The binder covered a patch of Chryseobacterium adenylate kinase where a strand, neighbouring helices and a loop offered hydrophobic side chains and exposed backbone, bordered by lysines. All structures and outcomes described here were computed, and none was measured.

Target sequence: MFDNIYFLGGIHGSGKGNTAKKILSKSNLIHLEASKVLKWEYISNRENKKVDNITFTQDKLIVNLGKIVTNNNQFLLDGHYCLINKQEEIEKVPLETFIKINPISLSIKIDEPTKIKKRLEQRDSKFYDLDFLIHFQDEEVKYAKFLADYLKKPLFVLNKDLENLLKHIKDENPS

Starting minibinder, 67 residues: MKRKRNITRKEYEELQEAFNELIDLQVELSELYERFKKKGDKESAEIVAEMQEAVARMMKLLQELMA

The two are predicted to dock like this:
């Protein structure tokens, strides 16, 4: 059970990376990207980089977090509330994963879906359906709200609540 | 006021690789720490714990350079 993790979510293309940089520049948090903690290349079969069981993947995340997170430091865990499975369906990260992380607070970066579509198409050189992106972000927001309610933790919707989040981090880490 | 380093794309990528190597090291140190604890070697475990804190400090410094 962790006591020093702030969770940041948001769909790909939402601008989460720039928002994370802002948070890091005004705090002493250590940035951990879930994909890097997961060690995707080391977790998959070495002949096959496809480990697509979301439950198995999230269990490996928790184990690796336990090895990386040190008690004297505070961490920004940069991940997602929902993922796309092999059937191209929106799948929620299991509630049990967030119970085990026990974040101090949850945050979610959102943006206008048209901007998200533009960023993703530029990055990936492929078409992205706007209605799907709208739906995907809505599902992440709804689930983030549910998780915050369930865990009884604050939720910050970024960038609107960015200054509130920064104050919260300061209040939790008085110098 | 944002801090922004004047570093090249190649330098940024090298710093990211260094950060990922620190993640790997932290995993290894954690496993070593548990091994020494299981053996009852508290002195060695304490040294490893100090190494884990040093790695966390290096992570923060790398973030400063990449900012």
């Amino acid at each position: 059970m962790f006591d020093n993790i702030y969770f940041l979510g948001g769909i790909h293309g939402s601008g989460k990376g720039n928002t994370a940089k802002k948070i890091l520049s005004k705090s002493n948090l250590i940035h951990l990207e879930a994909s890097k903690v997961l060690k995707w290349e080391y977790i998959s079969n070495r002949e096959n980089k496809k480990v697509d069981n979301i439950t198995f993947t999230q269990d490996k995340l928790i184990v690796n977090l336990g090895k990386i997170v040190t008690n004297n430091n505070q961490f920004l865990l940069d991940g997602h509330y929902c993922l796309i499975n092999k059937q191209e369906e929106i799948e929620k990260v299991p509630l049990e994963t967030f119970i085990k992380i026990n974040p101090i607070s949850l945050s979610i970066k959102i943006d206008e879906p048209t901007k998200i579509k533009k960023r993703l198409e530029q990055r990936d050189s492929k078409f992205y359906d706007l209605d799907f992106l709208i739906h995907f972000q809505d599902e992440e927001v709804k689930y983030a709200k549910f998780l915050a309610d369930y865990l009884k933790k604050p939720l910050f919707v970024l960038n609107k609540d960015l200054e509130n989040l920064l104050k919260h981090i300061k209040d939790e880490n008085p110098s | 006021m944002k801090r922004k380093r004047n570093i090249t794309r190649k330098e940024y990528e090298e710093l990211q690789e260094a950060f990922n190597e620190l993640i790997d090291l932290q995993v290894e140190l954690s496993e070593l720490y548990e091994r020494f604890k299981k053996k009852g070697d508290k002195e060695s475990a304490e040294i490893v714990a100090e190494m884990q804190e040093a790695v966390a400090r290096m992570m923060k410094l790398l973030q400063e350079l990449m900012a």

The binder's first helix lay against target K36, K39, K67 and I68, while its second met target L29, I30, H31, N72 and N73. Each design was made from the best so far, the incumbent, and compared with it.

## Design 1

The first edits were N20T+S30G+A67I. In the binder's first helix, N20 rested on target K36 and S30 on target K67, while the terminal A67 had no stable partner. The predicted effect was to strengthen binding, and this design became the incumbent.

Binder I67 nestled against target K21, L24 and S25, whereas T20 and G30 made only faint contacts. Binder F19 gained target H31, and I23 moved from target I68 to L32 and K36. A new hydrophobic anchor at the terminus plausibly helped, although no edit was tested alone.

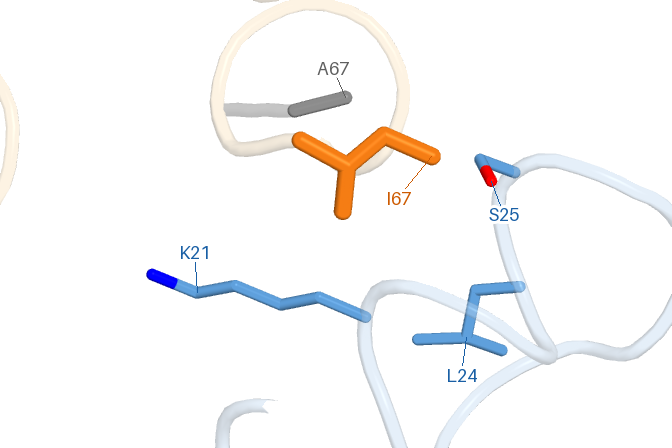
A67I beside target K21, L24 and S25, with the old side chain gray, the new one orange and target residues blue. Here and below, any dashes link polar atoms that lie close in one sampled model; the description keeps to bonds found in a majority of the models.

## Design 2

Y12R+Q16R+Q52E altered both helices. Binder Y12 and Q16 had grazed target K21 and K36 respectively, and Q52 had hydrogen-bonded to the backbone of target K67 while touching T70. The edits greatly weakened predicted binding.

The binder sat differently, with both arginines near target N28 and E52 in a salt bridge with target R46. The new charges may have favored partners incompatible with the earlier arrangement.

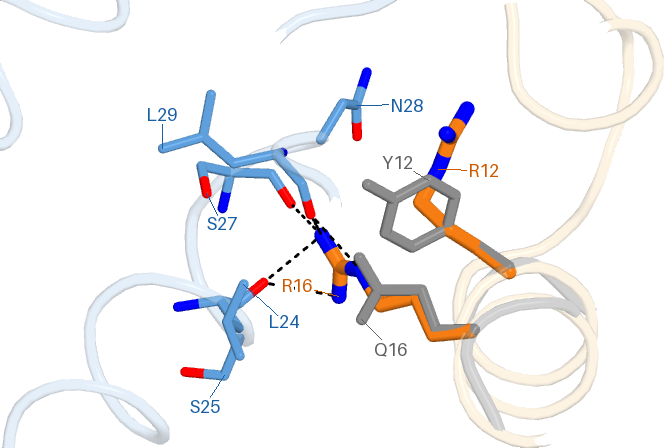
Q16R and Y12R with target L24, S27, N28 and L29.

## Design 3

In K2R+Q52F+Q63M, binder K2 had brushed target S25, and Q52 had met target K67 and T70. Binder Q63 had hydrogen-bonded to the target backbone at L29 and H31. With these edits, engagement was expected to be impaired.

The binder relocated, placing R2 by target N72, F52 on target W40, Y42 and I43, and M63 on target I30, T70 and F75. Neither phenylalanine nor methionine can reproduce a glutamine's side-chain hydrogen bonds, which may have held the helix in register.

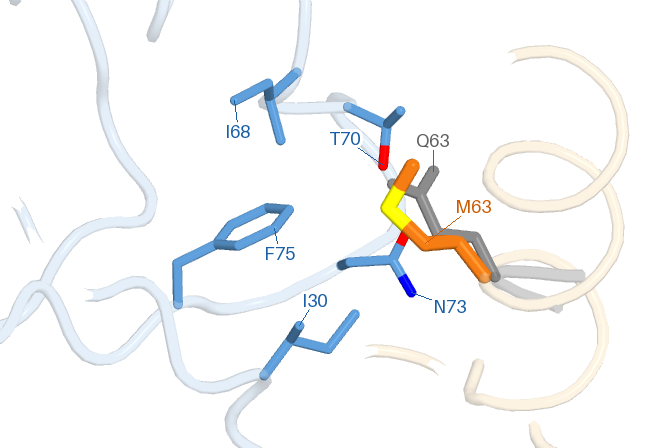
Q63M with target I30, T70, N73 and F75.

## Design 4

Q52F+I67L replaced the glutamine bonded to the backbone of target K67 and the isoleucine lying on target K21, L24 and S25. Its computed effect was to weaken binding severely.

In a different binding orientation, F52 lay on target W40 and I43, and L67 on target N72. Q52F had now twice accompanied a move toward W40, suggesting that the ring favored a competing hydrophobic patch.

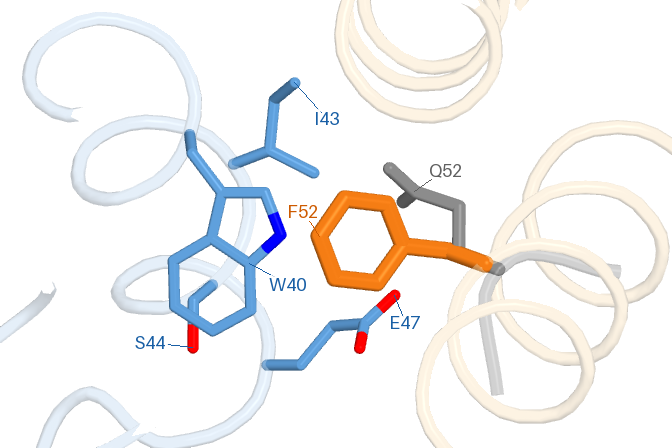
Q52F with target W40, I43, S44 and E47.

## Design 5

Before Q26R+E53Q, binder Q26 leaned on target I68, and E53 touched target N72 and hydrogen-bonded to N73. The pair sharply weakened modelled binding.

Binder R26 bonded to target T70, N73 and the I68 backbone, and Q53 kept its bond to target N73. However, the binder shifted, separating F19 from target H31 and I23 from target L32 and K36. Accommodating the long arginine may have cost more than its bonds returned.

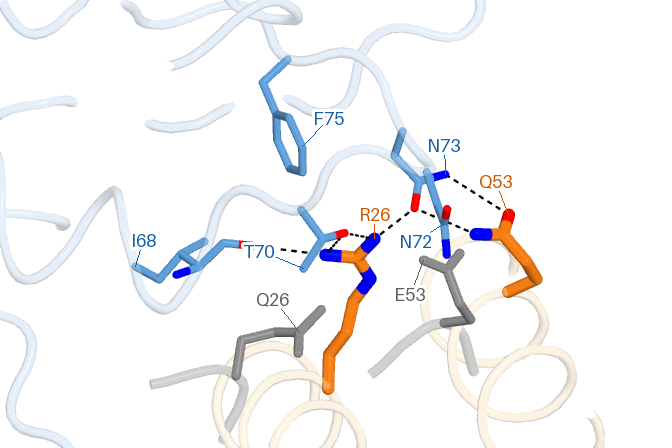
Q26R and E53Q with target I68, T70, N72 and N73.

## Design 6

K2A+E53Q+Q63Y changed a lysine skimming target S25, the glutamate bonded to target N73, and the glutamine bonded to target L29 and H31. Engagement was predicted to be badly impaired.

No reliable placement emerged, so contacts could not explain the result. One possibility is that a bulky tyrosine fitted poorly where glutamine had met the backbone.

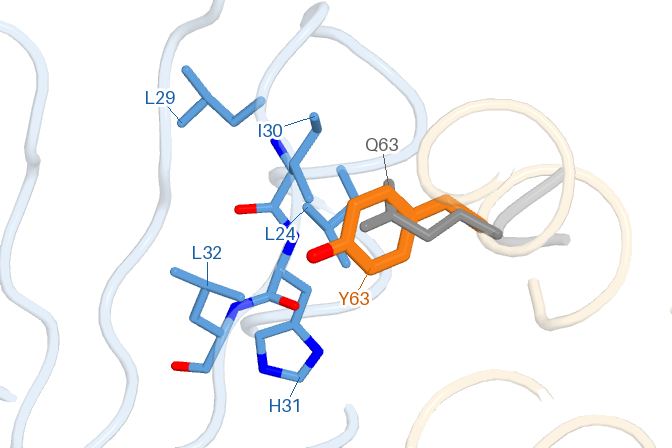
Q63Y overlaid on the incumbent's pose, with target L24, L29, I30 and H31.

## Design 7

In E31P+A56E+M66F, binder E31 had formed a salt bridge with target K67. Binder A56 had only just reached target I30, T70 and N73, and M66 target K21. What the edits did to predicted binding was weaken it greatly.

The binder docked differently: P31 had no lasting partner, E56 grazed target K67, and F66 met target I30. Proline removes the charge and tends to disrupt helices, while glutamate probably suited the surroundings of target I30 poorly.

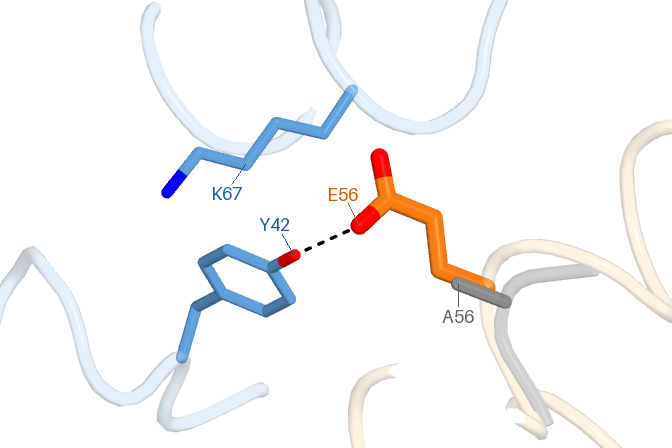
A56E with target Y42 and K67.

## Design 8

F19S+I67D replaced the ring against target H31 and the isoleucine against target K21, L24 and S25. It weakened computed binding by a wide margin.

Binder S19 merely brushed target K36, and D67 target S25. Both small polar replacements gave up hydrophobic contact, the likely cause, and aspartate formed no compensating salt bridge with target K21.

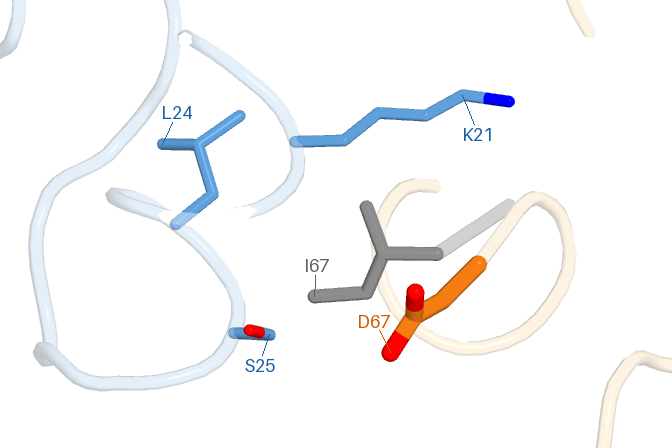
I67D with target K21, L24 and S25.

## Design 9

E53V+A56R affected successive turns of the second helix, where E53 met target N72 and N73 and A56 sat loosely over target I30, T70 and N73. Engagement was expected to be severely impaired.

The binder could not be placed with confidence, leaving the cause uncertain. Arginine may have crowded the site, and valine's side chain cannot hydrogen-bond.

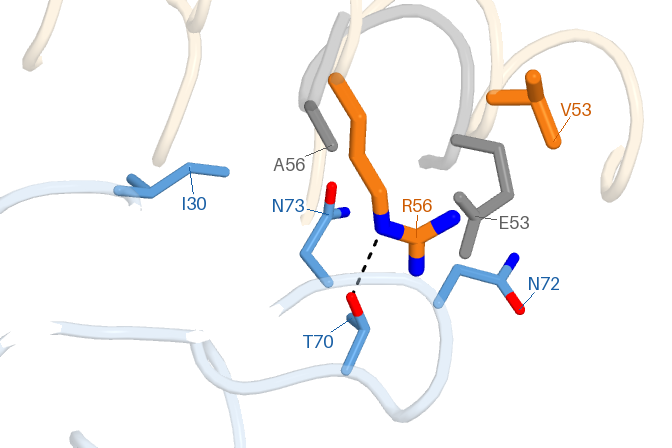
A56R and E53V with target I30, T70, N72 and N73.

## Design 10

Before Y12F+M59F, binder Y12 lightly touched target K21 and M59 rested on target I30. The modelled effect was much weaker binding.

The binder slid, bringing F12 to target N28 and F59 to target W40 and I68. Binder F19, Q52 and Q63 lost their packing against target H31, T70 and L24 respectively. An added ring may again have drawn the second helix toward target W40.

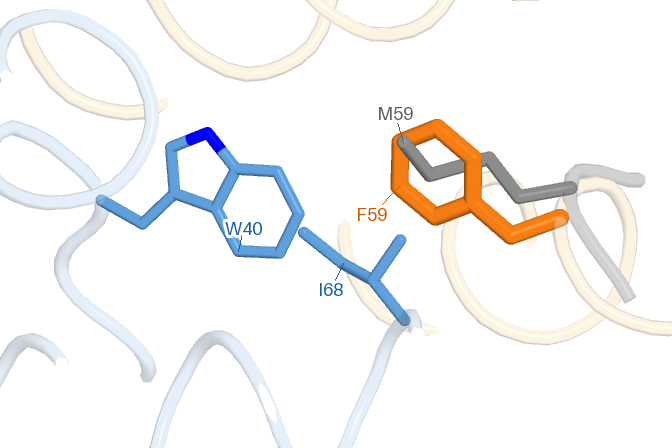
M59F with target W40 and I68.

## Design 11

Q16E+E53S changed a glutamine just within reach of target K36 and the glutamate at target N72 and N73. The edits weakened predicted binding.

Binder E16 gained a salt bridge with target K36 but approached the like-charged target E33, and S53 made no persistent contact. Attraction and repulsion may have cancelled at position 16, leaving the loss at 53 uncompensated.

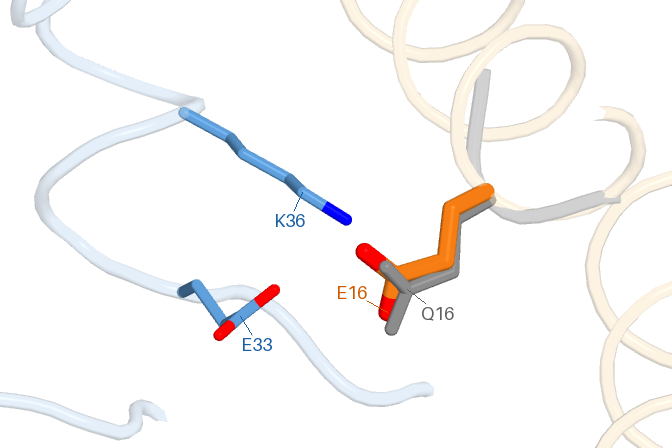
Q16E with target E33 and K36.

## Design 12

In Q52R+A56L, binder Q52 had bonded to the backbone of target K67 and touched T70, while A56 had scarcely reached target I30, T70 and N73. Engagement was predicted to be enhanced, and this design became the incumbent.

Binder R52 kept the glutamine's contacts and added a backbone bond to target V69. Binder L56 fitted against target I30, T70, N73 and F75. Elsewhere, Q26 gained a bond to the backbone of target I68, though binder I23 and Q63 lost some packing. Leucine probably filled space that alanine left empty, while arginine reached further along the backbone, but their contributions were not separated.

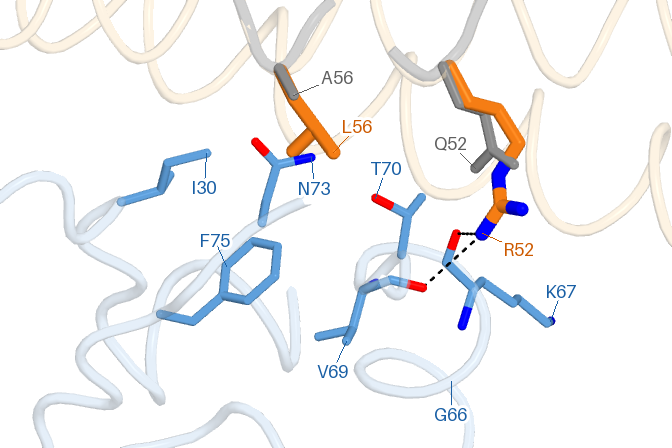
Q52R and A56L with target I30, K67, V69, T70, N73 and F75.

## Design 13

F19M+R52I+M59F replaced the ring on target H31, the arginine bonded to target K67 and V69, and a methionine now grazing target I30 and L32. Its predicted effect was to weaken binding greatly.

In a rearranged complex, M19 met target I30, I52 target I43, and F59 target I68. Like phenylalanine earlier, isoleucine at 52 offered no side-chain hydrogen bonds, which may have helped unseat the binder.

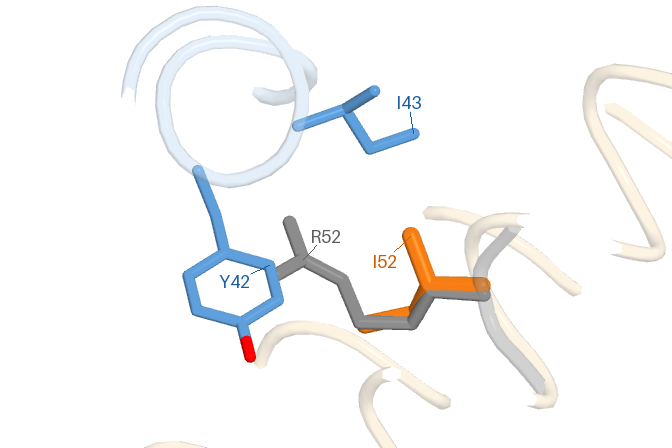
R52I with target Y42 and I43.

## Design 14

Before Y12F+F19Y+Q63R, binder Y12 skimmed target K21 and F19 lay on target H31. Binder Q63 touched target L24 and bonded to the L29 and H31 backbone. The edits sharply weakened computed binding.

The binder settled differently, with F12 on target N28, Y19 on target I30, and R63 among target I30, I68, T70, N73 and F75. No replacement of binder Q63 had preserved the pose, suggesting that its length and amide mattered, though other edits were always present.

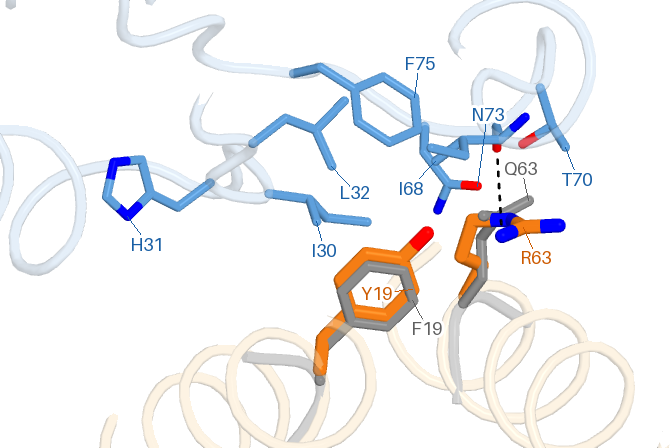
Q63R and F19Y with target I30, H31, I68, T70, N73 and F75.

## Design 15

In R3H+Q26L+L56A, binder R3 had no regular partner, Q26 bonded to the backbone of target I68, and L56 lay among target I30, T70, N73 and F75. Engagement was expected to be heavily impaired.

Binder H3 stayed free, L26 touched target I68 without the hydrogen bond, and A56 hardly reached the leucine's partners. Binder R52 and E53 also lost bonds to target V69 and T70 respectively. Emptying the hollow probably hurt, although Q26L could have contributed.

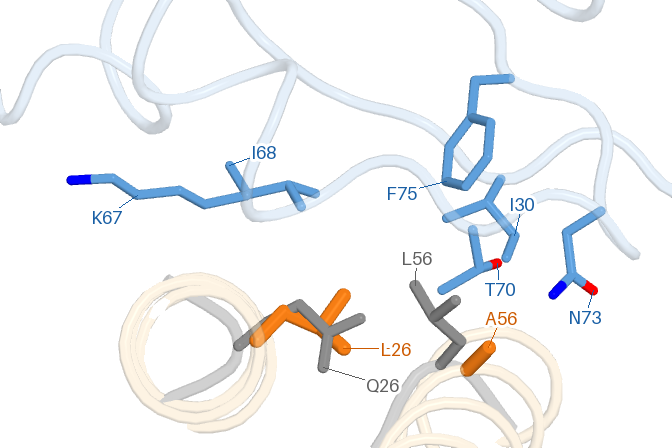
L56A and Q26L with target I30, I68, T70, N73 and F75.

## Design 16

R5Y+Q16E changed a loop arginine without lasting target contact and a glutamine that now hydrogen-bonded to target K36. The predicted effect was to leave binding about as it was, and the incumbent stayed.

Binder Y5 found no partner, and E16 again paired with target K36 close to E33. This supported the idea of offsetting charges and pointed to E53S as the likelier liability in design 11, though the incumbents differed.

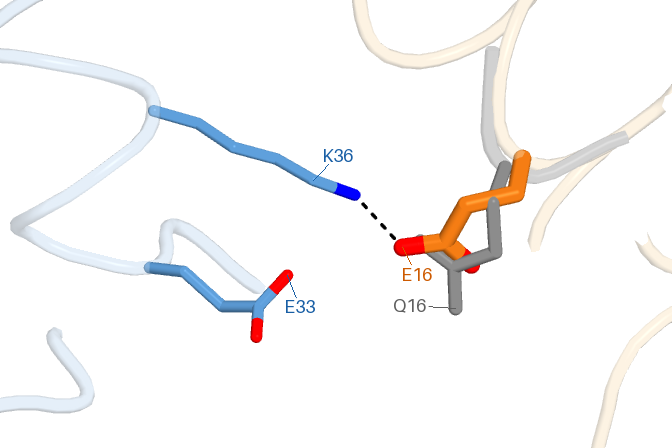
Q16E beside target E33 and K36.

## Design 17

Before E53D+M59S+K60R, binder E53 bonded to target T70 and N73, and M59 brushed target I30 and L32. Binder K60 lay across target I30 and bonded to N73. The edits greatly weakened modelled binding.

Binder D53 bonded to target T70 and N72, S59 lost contact, and R60 kept only target I30. Although charges were conserved, neither 53 nor 60 now bonded to target N73, so side-chain length and shape probably mattered.

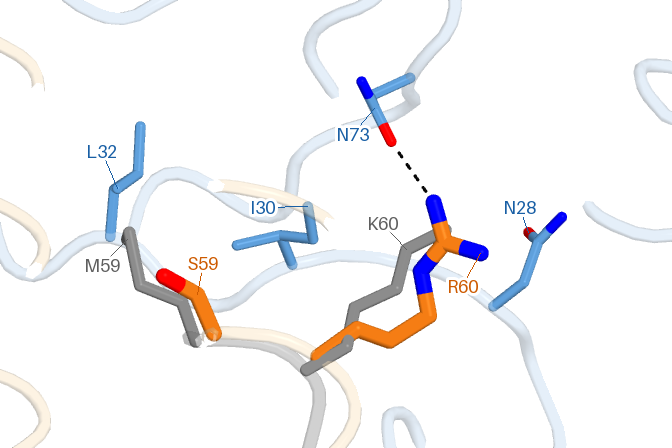
K60R and M59S with target N28, I30, L32 and N73.

## Design 18

F19Y+G30S added a hydroxyl to the ring on target H31 and restored serine where glycine grazed target K67. Engagement was predicted to be impaired.

Binder Y19 traded packing for a bond to the backbone of target H31. Binder S30 pressed on target K67, while E31 lost its packing there and R52 lost target V69 and T70. Either larger residue might have disturbed the fit.

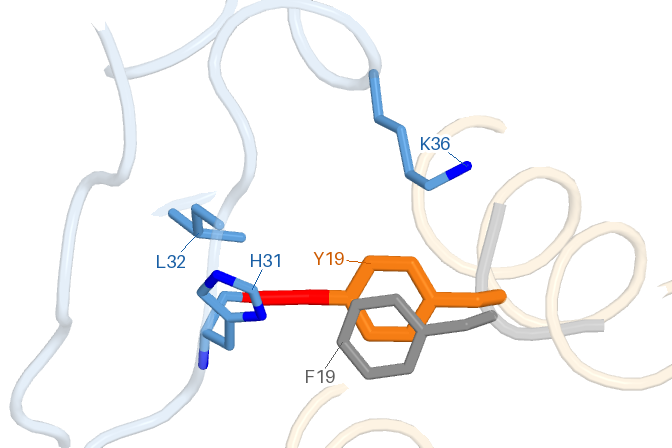
F19Y with target H31, L32 and K36.

## The final design and the target's preferences

The best was design 12, which carried N20T+S30G+Q52R+A56L+A67I and was predicted to bind far better than the start.

Final sequence: MKRKRNITRKEYEELQEAFTELIDLQVELGELYERFKKKGDKESAEIVAEMREAVLRMMKLLQELMI

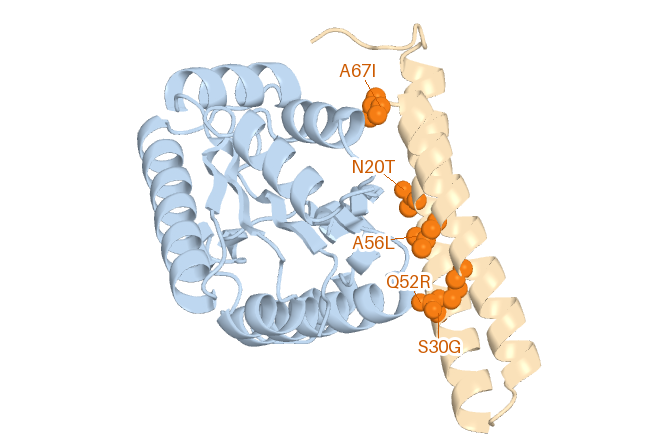
The final complex, with the target pale blue, the binder pale orange and side chains that differ from the start as orange spheres.

Because edits always came in groups, preferences at single positions remained inferences. The predictions favored hydrophobic side chains at binder L56, against target I30 and F75, at binder I67, against target L24, and at binder F19, against target H31. Binder I23 and V27 added packing along the first helix.

Around these, the predictions favored polar side chains of suitable reach: binder Q26, R52 and Q63 for the target's exposed backbone, binder E53 and K60 for target N73, and binder E31 for target K67. They disfavored designs with hydrophobic residues at binder position 52, phenylalanine at 59, charges at 56 or 67, proline at 31, or replacements for E53 and Q63. An acid at binder position 16 brought no evident gain, probably because target E33 lay beside K36.